Mutating a minibinder against the tellurite resistance protein TerB

The target is TerB from Jannaschia aquimarina, possibly a single domain of it: MGKDSSIDTNDATAVLGADRERACALLGPALLAMAADGATRESERRKLGNLLTANPLFLRIGPDATQDCVARASAEIAAGGAERVLDRLTNQPPDLRETAIAMALFVAAADGTFCDQEHEVLASLAIRLDVSPERYNAIADVITVLYRA

The starting binder has 69 residues: SLWVKDKELAKRLFKNMLDALHAALVDYEEKLAASGDGEDEDALFDEYQRAVRRIIREFVRAYRRARAQ

Computed backbone of the complex, before any changes:
């Protein structure tokens, strides 16, 4: 029994557990958008990796927990649990749902372009998550601006 | 970038697309498992990718129809 059990350790564990739960929920829409192409493009994989290495939430939980979240969400989607993956976000604050849509849009804008069909898929994701058209358009505009010049 | 006003229809179309994509994945996995020593893996994957593209095209058509009313 060499484990420390201080109050600070319990608070840190609870905070990390909550962060892990939020991180796993955030990954769902981006992973679904990538899976909907039937094969994940290398540019999408690279963009997801960039998000995960620079985002404060994923930095706080660390690379092992991040990889675990990606693996679990991907496996659940492959097992037919896509709706369950998305349901994790419906129990989260609206701001988190907007972040998830931003992540999906960022990944889907591989090589700086959206194909016509991606707009309908991404808009449907936003509708499924109760993200308003105004917020969706604002987020998509920022992503478009990122890839100009 | 037109929005579908009937949100319940849009959610239903999206769910139907997700279900079809999963069925396509299961079909691919079953065929891959049945193919023996991994022969025809590239052909099976190509077939799966074509199925995915068809499912997405059908979803997009339905979505655009719902947007136009």
């Amino acid at each position: 029994m060499g484990k420390d059990s201080s109050i600070d350790t319990n608070d840190a564990t609870a905070v990390l557990g909550a962060d892990r739960e939020r991180a796993c929920a955030l990954l769902g829409p981006a992973l679904l958008a990538m899976a909907a192409d039937g094969a994940t493009r290398e540019s999408e994989r690279r963009k997801l990796g960039n998000l995960l290495t620079a985002n404060p939430l994923f930095l706080r939980i660390g690379p092992d927990a991040t990889q675990d979240c990606v693996a679990r969400a991907s496996a659940e989607i492959a097992a037919g649990g896509a709706e369950r993956v998305l349901d994790r976000l419906t129990n989260q604050p609206p701001d988190l749902r907007e972040t998830a849509i931003a992540m999906a849009l960022f990944v889907a804008a591989a090589d700086g372009t959206f194909c016509d069909q991606e707009h309908e898929v991404l808009a449907s994701l936003a509708i499924r998550l109760d993200v308003s058209p105004e917020r969706y358009n604002a987020i998509a505009d920022v992503i478009t601006v990122l890839y100009r010049a | 970038s037109l929005w579908v006003k009937d949100k319940e229809l849009a959610k239903r179309l999206f769910k139907n697309m997700l279900d079809a994509l999963h069925a396509a994945l299961v079909d691919y996995e079953e065929k891959l498992a049945a193919s023996g020593d991994g022969e025809d893996e590239d052909a099976l994957f190509d077939e799966y990718q074509r199925a995915v593209r068809r499912i997405i095209r059908e979803f997009v058509r339905a979505y655009r129809r719902a947007r136009a009313q």

The site is mostly helical. It offers small target residues around Ala36 and Ala78, a nonpolar stretch including Val121, Leu125 and Ile127, and the acids Glu120 and Asp130. The binder meets it with two helices and an N-terminal loop. Structures and outcomes here are computed, not measured, with each mutation judged by a structure predictor's score for the interface. Every candidate mutates the reference, the best binder so far, and is compared with it.

What does Gln49→Val + Arg67→His do to the starting design? Computed binding drops sharply. In the binder's second helix, Gln49 grazes target Gly38 and Ala39, and Arg67 forms a salt bridge with target Glu120. Histidine is shorter and mostly neutral, but the candidate cannot be placed reliably, and neither mutation can be singled out.

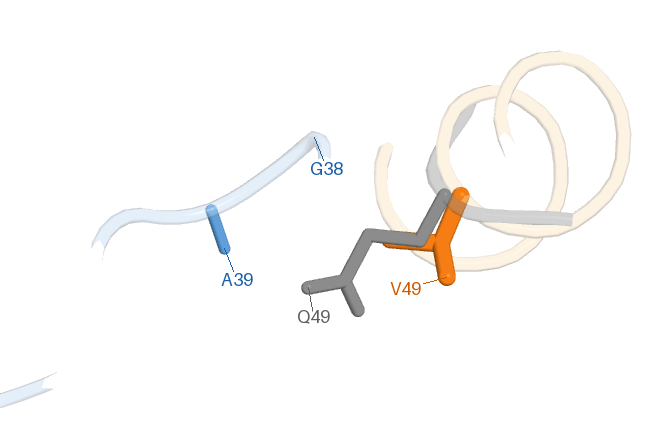
Gln49→Val near target Gly38 and Ala39, with the old side chain gray, the new one orange and target residues blue. Throughout, dashed lines are the polar contacts of just the one model drawn; only those that persist from model to model count as bonds in the text.

How does Val4→Phe fare in the N-terminal loop? It is far inferior by the score. Valine only brushes target Ile127. A bulky ring might disturb the loop, though without a dependable model of the complex this is a guess.

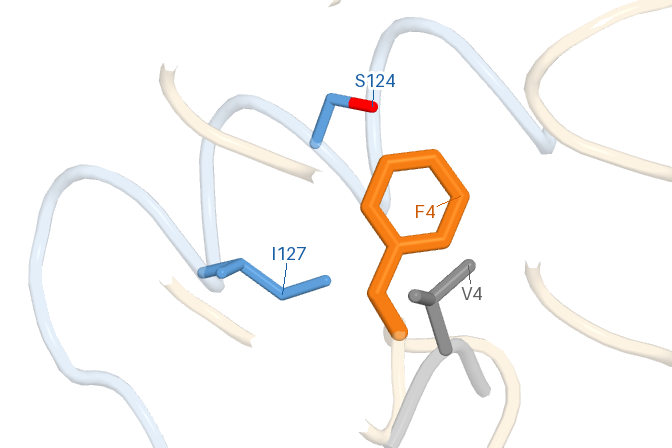
Val4→Phe beside target Ser124 and Ile127.

What follows from Lys11→Phe + Phe45→Ile, one in each helix? Computed binding falls steeply, leaving the binder's position uncertain. Lys11 lies against target Ile127 and Arg128 and pairs with Asp130, a charge interaction phenylalanine cannot make. Phe45 has no lasting target contact, but its mutation may contribute too.

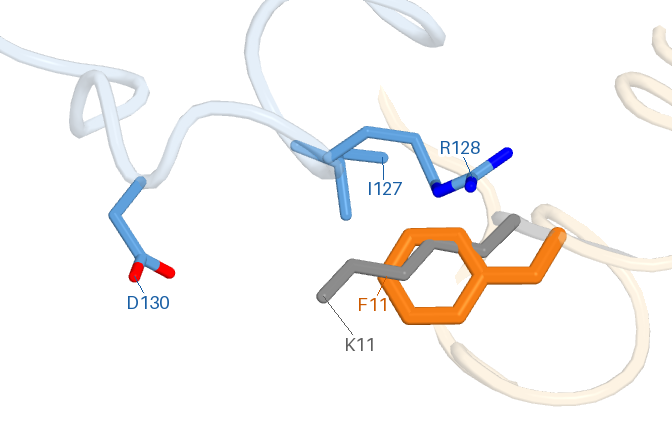
Lys11→Phe with target Ile127, Arg128 and Asp130.

Where does Leu21→Lys stand? The score puts it far below the reference. Leu21, in the first helix, rests on target Ala36. No trustworthy arrangement emerges for lysine, plausibly because a charge is costly to bury against a methyl group.

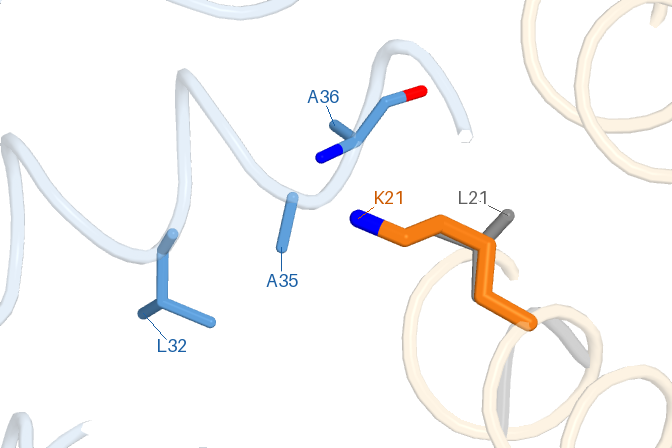
Leu21→Lys near target Leu32, Ala35 and Ala36.

What about Lys11→Tyr + Leu21→Phe? This candidate is much inferior by the score and has no clear placement. Tyrosine cannot keep the salt bridge to target Asp130, and phenylalanine may crowd target Ala36 where leucine fits. Either could account for the loss.

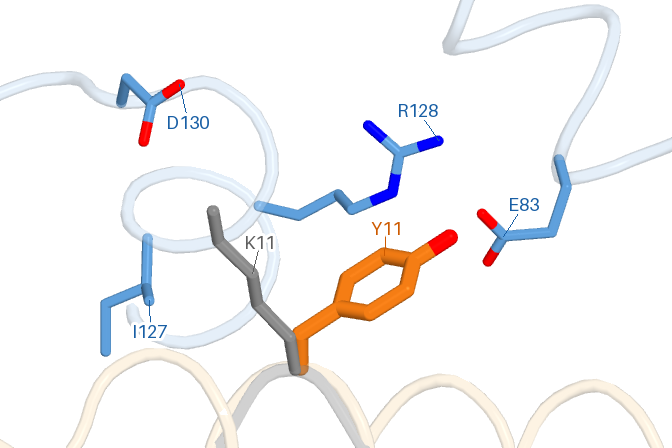
Lys11→Tyr with target Glu83, Ile127, Arg128 and Asp130.

Which way does Phe45→Gln move computed binding? It goes down, by a wide margin. The contacts do not explain this, since Phe45 has no steady target partner and the mutant complex is uncertain. The ring may help hold the binder's own fold together.

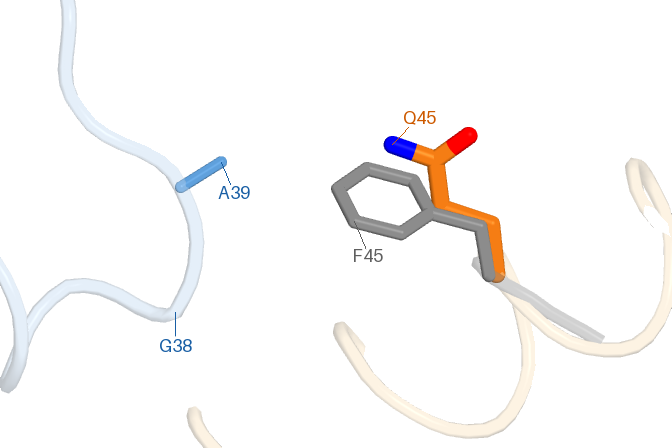
Phe45→Gln with target Gly38 and Ala39.

How does Val60→Arg + Arg64→Lys compare? By the score it is far inferior, with no reliable docking. On the second helix, Val60 nestles against target Gln117 and Glu120, while Arg64 pairs with Glu120. Arginine may be too large for the valine's space, but the lysine could also be responsible.

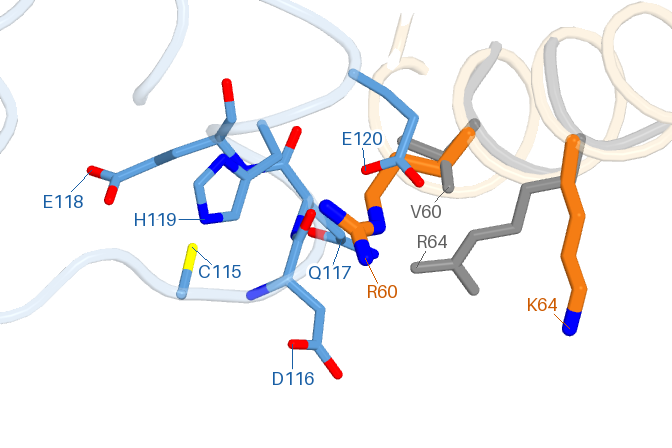
Val60→Arg + Arg64→Lys facing target residues Cys115 through Glu120.

What is the effect of Ala10→Thr? There is a large fall in computed binding. Ala10, in the first helix, touches target Ile127. Threonine's position is unresolved, but it is larger and less suited to a helix, so it may spoil a close fit.

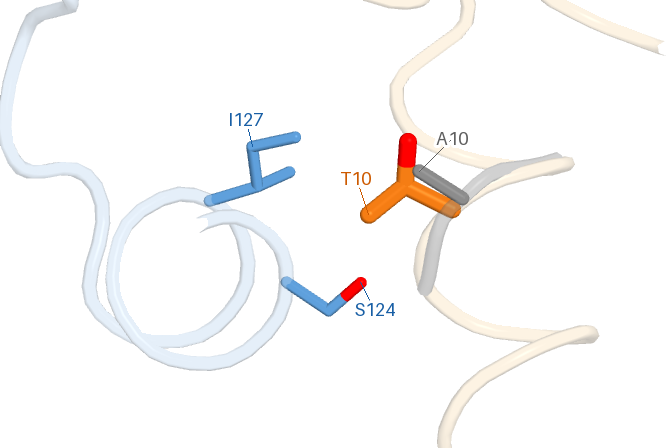
Ala10→Thr near target Ser124 and Ile127.

What comes of Lys7→Leu + Phe59→Leu? The pair scores as greatly inferior. Lys7 leans on target Ile127 from the first helix, and Phe59 covers target Glu120, Val121 and Ser124 from the second. Leucine might cover less than the ring, but the uncertain model cannot assign the loss to either position.

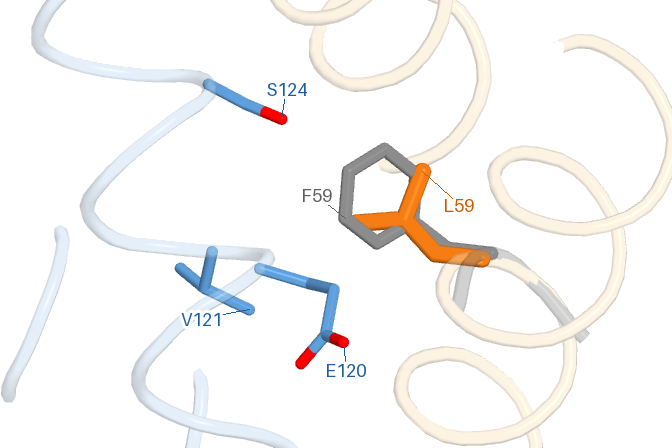
Phe59→Leu with target Glu120, Val121 and Ser124.

What happens with Arg64→Lys alone? Computed binding goes far down, and the binder loses its well-defined placement. Since the charge is unchanged, the salt bridge to target Glu120 may need arginine's reach and forked hydrogen-bonding group. This mutation could be enough to explain the earlier loss alongside Val60→Arg.

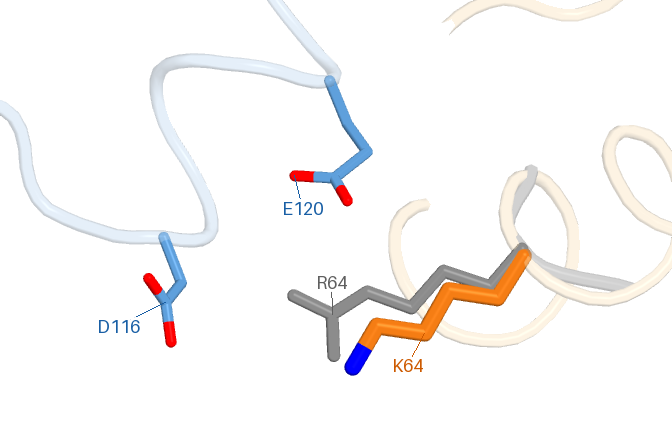
Arg64→Lys near target Asp116 and Glu120.

How does Lys15→Tyr + Ile56→Leu + Arg57→Gln perform? It is far inferior by the score and yields no credible complex. Lys15 only skims target Glu83, as Arg57 does target Gln117, whereas Ile56 in the second helix presses on target Ala36 and Gln117. Leucine's different branching is a possible cause, untested alone.

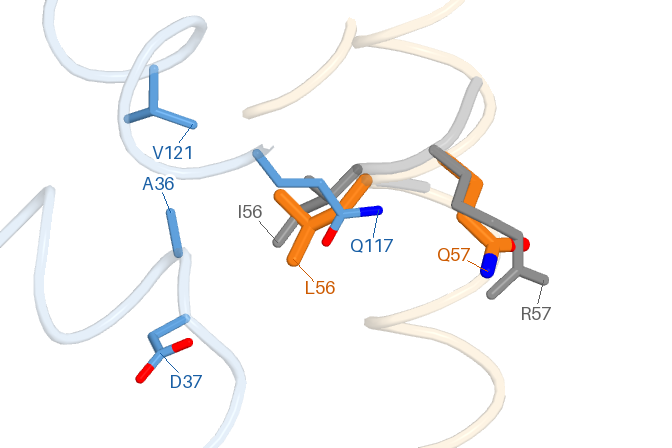
Ile56→Leu + Arg57→Gln with target Ala36, Asp37, Gln117 and Val121.

And Ile56→Leu + Val60→Leu? Computed binding again falls heavily, with no dependable structure. The original residues together contact target Ala36, Gln117 and Glu120. Both replacements remain nonpolar, which suggests that shape matters at one or both positions.

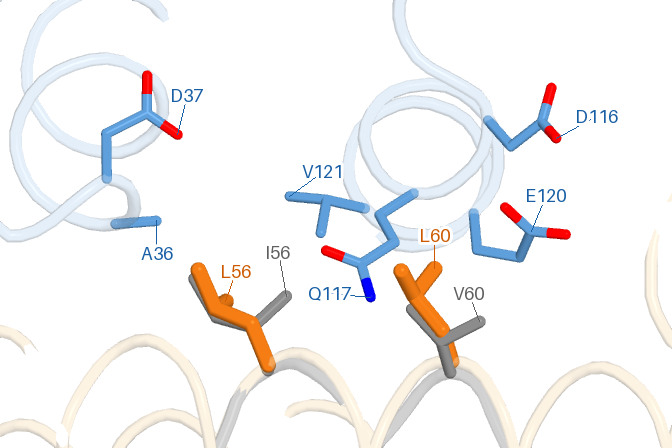
Ile56→Leu + Val60→Leu near target Ala36, Gln117, Glu120 and Val121.

What does Asp40→Glu + Ala43→Glu do, early in the second helix? Computed binding goes up greatly, and this candidate becomes the reference. Neither position steadily touches the target, before or after. Elsewhere, binder Leu18 gains contact with target Leu32, binder Phe45 with target Arg41, and binder Tyr48 with target Thr40. The effect appears indirect, perhaps through how the helix settles, and neither glutamate can be credited alone.

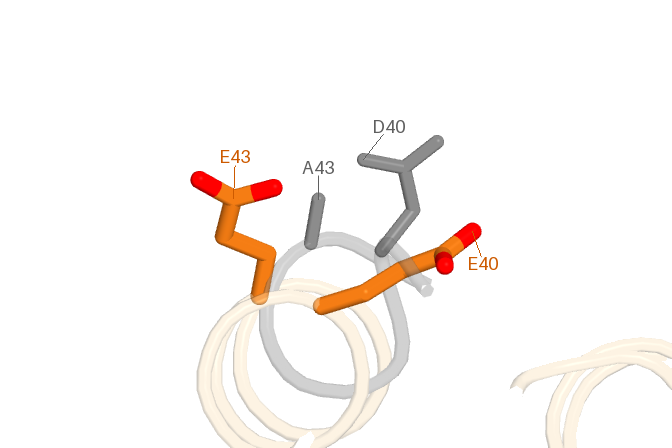
Asp40→Glu + Ala43→Glu, with no target residue near enough to draw.

With those glutamates in place, how does Ile56→Thr fare? It is superior by the score and is carried forward. Isoleucine lies against target Ala36, Gln117 and Val121, whereas threonine hydrogen-bonds to the backbone of Ala36. It keeps the branch near the main chain and adds a hydroxyl. That bond apparently outweighs contacts lost elsewhere, between binder Leu2 and target Glu120 and between binder Phe14 and target Leu86 and Arg128.

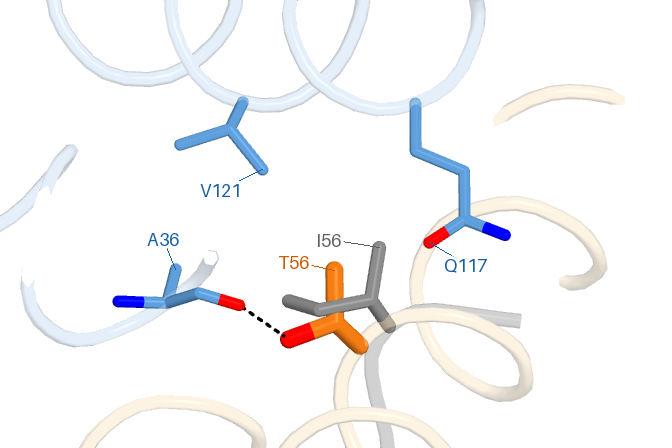
Ile56→Thr beside target Ala36, Gln117 and Val121.

What results from Ala34→Glu + Ser35→Ala + Phe59→His? Computed binding declines sharply, and the docking becomes uncertain. Binder Ala34 ends the first helix and Ser35 lies in the following loop, neither with a steady target contact. Phe59 now rests on target Glu120 and Val121. Either the new ring or an altered turn between the helices could be at fault.

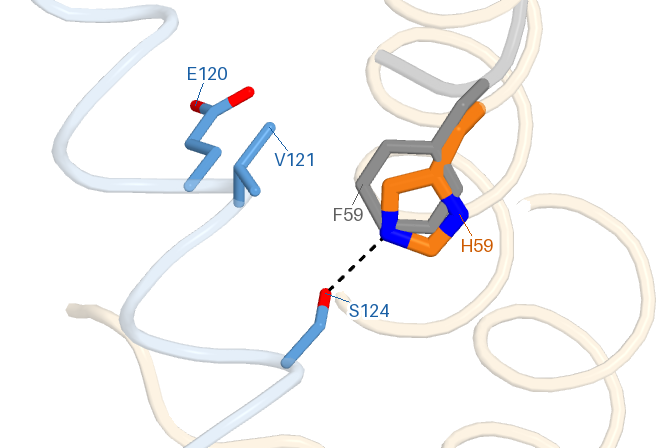
Phe59→His with target Glu120, Val121 and Ser124.

What of Asp37→Gly + Phe59→His + Arg67→Ala? Computed binding goes up, and all three mutations join the reference. His59 trades phenylalanine's packing for a hydrogen bond to target Ser124, a suitable partner for a polar ring. Ala67 gives up a salt bridge to target Glu120, while binder loop position 37 has no steady contact either way. Binder Tyr63 gains contact with target Ser124 and Ile127, binder Phe14 regains target Arg128, and binder Trp3 loses target Ala126.

The credit cannot be divided, but histidine is evidently acceptable in this setting, casting suspicion on the previous candidate's mutations at positions 34 and 35. Glycine may ease that same turn.

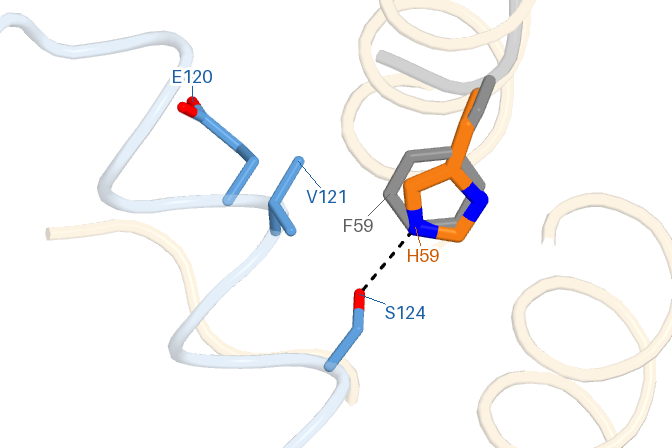
Phe59→His near target Glu120, Val121 and Ser124.

How does Thr56→Val + Arg64→Ala compare? The score marks it as far inferior, and no reliable complex is predicted. Valine resembles threonine in shape but cannot make its hydrogen bond to target Ala36, and alanine cannot pair with target Glu120. Both losses may count, and the second agrees with the result for Arg64→Lys.

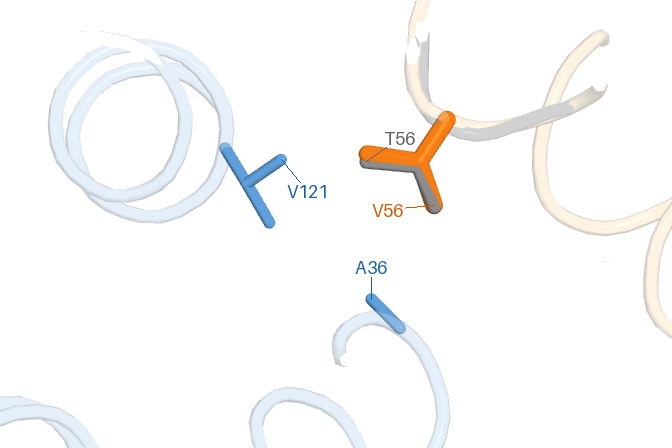
Thr56→Val with target Ala36 and Val121.

What does Trp3→Phe + Met17→Leu + Val52→Met bring? Computed binding goes down. In the binder's loop, Phe3 keeps target Ala123, Ile127, Pro133 and Tyr136, losing Ser132 and gaining Ala126. In the helices, Leu17 scarcely reaches target Val121, which the longer methionine contacts, and Met52 keeps target Gly38 but loses Ala36. Binder Phe14 picks up target Leu86. A looser fit at the mutated positions may explain the decline, though none is tested separately.

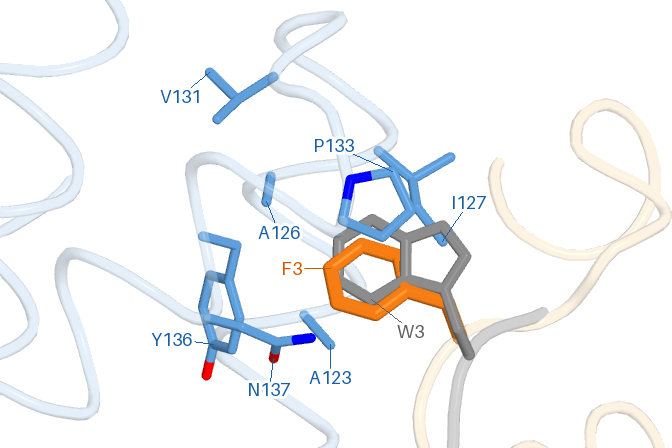
Trp3→Phe among target Ala123, Ala126, Ile127, Pro133 and Tyr136.

Where does Ala10→Glu + Phe14→Ile + Leu21→Val rank? It is greatly inferior by the score, with no convincing placement. Along the first helix, Ala10 meets target Ile127, Phe14 spans target Ser124, Leu125 and Arg128, and Leu21 meets target Ala36. Adding a charge while shrinking two nonpolar side chains probably undermines this face.

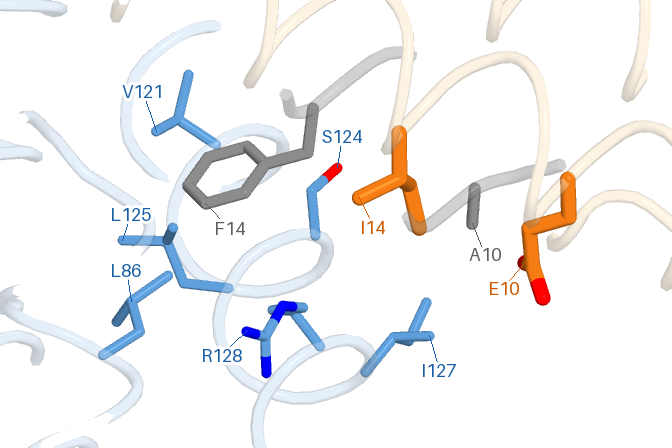
Ala10→Glu + Phe14→Ile near target Ser124, Leu125, Ile127 and Arg128.

The best design, far superior to the start by the score, carries Asp37→Gly + Asp40→Glu + Ala43→Glu + Ile56→Thr + Phe59→His + Arg67→Ala, and its interface is predicted with confidence.

Its sequence is: SLWVKDKELAKRLFKNMLDALHAALVDYEEKLAASGGGEEEDELFDEYQRAVRRITREHVRAYRRAAAQ

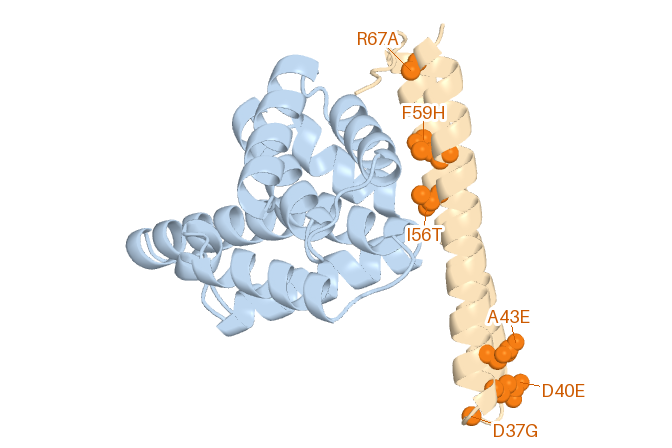
The whole final complex, with the target pale blue, the binder pale orange and side chains that differ from the start as orange spheres.

The predictions favor a binder with a closely fitted, largely nonpolar face along its N-terminal loop and first helix. This means a large ring, Trp3, against target Pro133 and Tyr136, a small Ala10 against target Ile127, an aromatic Phe14 over target Leu125, a long Met17 reaching target Val121, and Leu21 on target Ala36. Binder Lys11 adds a salt bridge to target Asp130, and binder His22, never mutated, bonds to the backbone of target Ala78. Among these, only positions 10 and 21 are tested singly.

On the second helix, the predictions favor well-placed polar groups around compact Val52 and Val60: a Thr56 hydroxyl for the backbone of target Ala36, His59 for target Ser124, and Arg64 for target Glu120. Support for His59 comes only in combination, as it does for binder Gly37, Glu40, Glu43 and Ala67, which have no steady target contact. The predictions argue against phenylalanine at binder position 4, threonine at 10, lysine at 21 or 64, and glutamine at 45, so neither a conservative mutation nor a position with little target contact should be assumed harmless.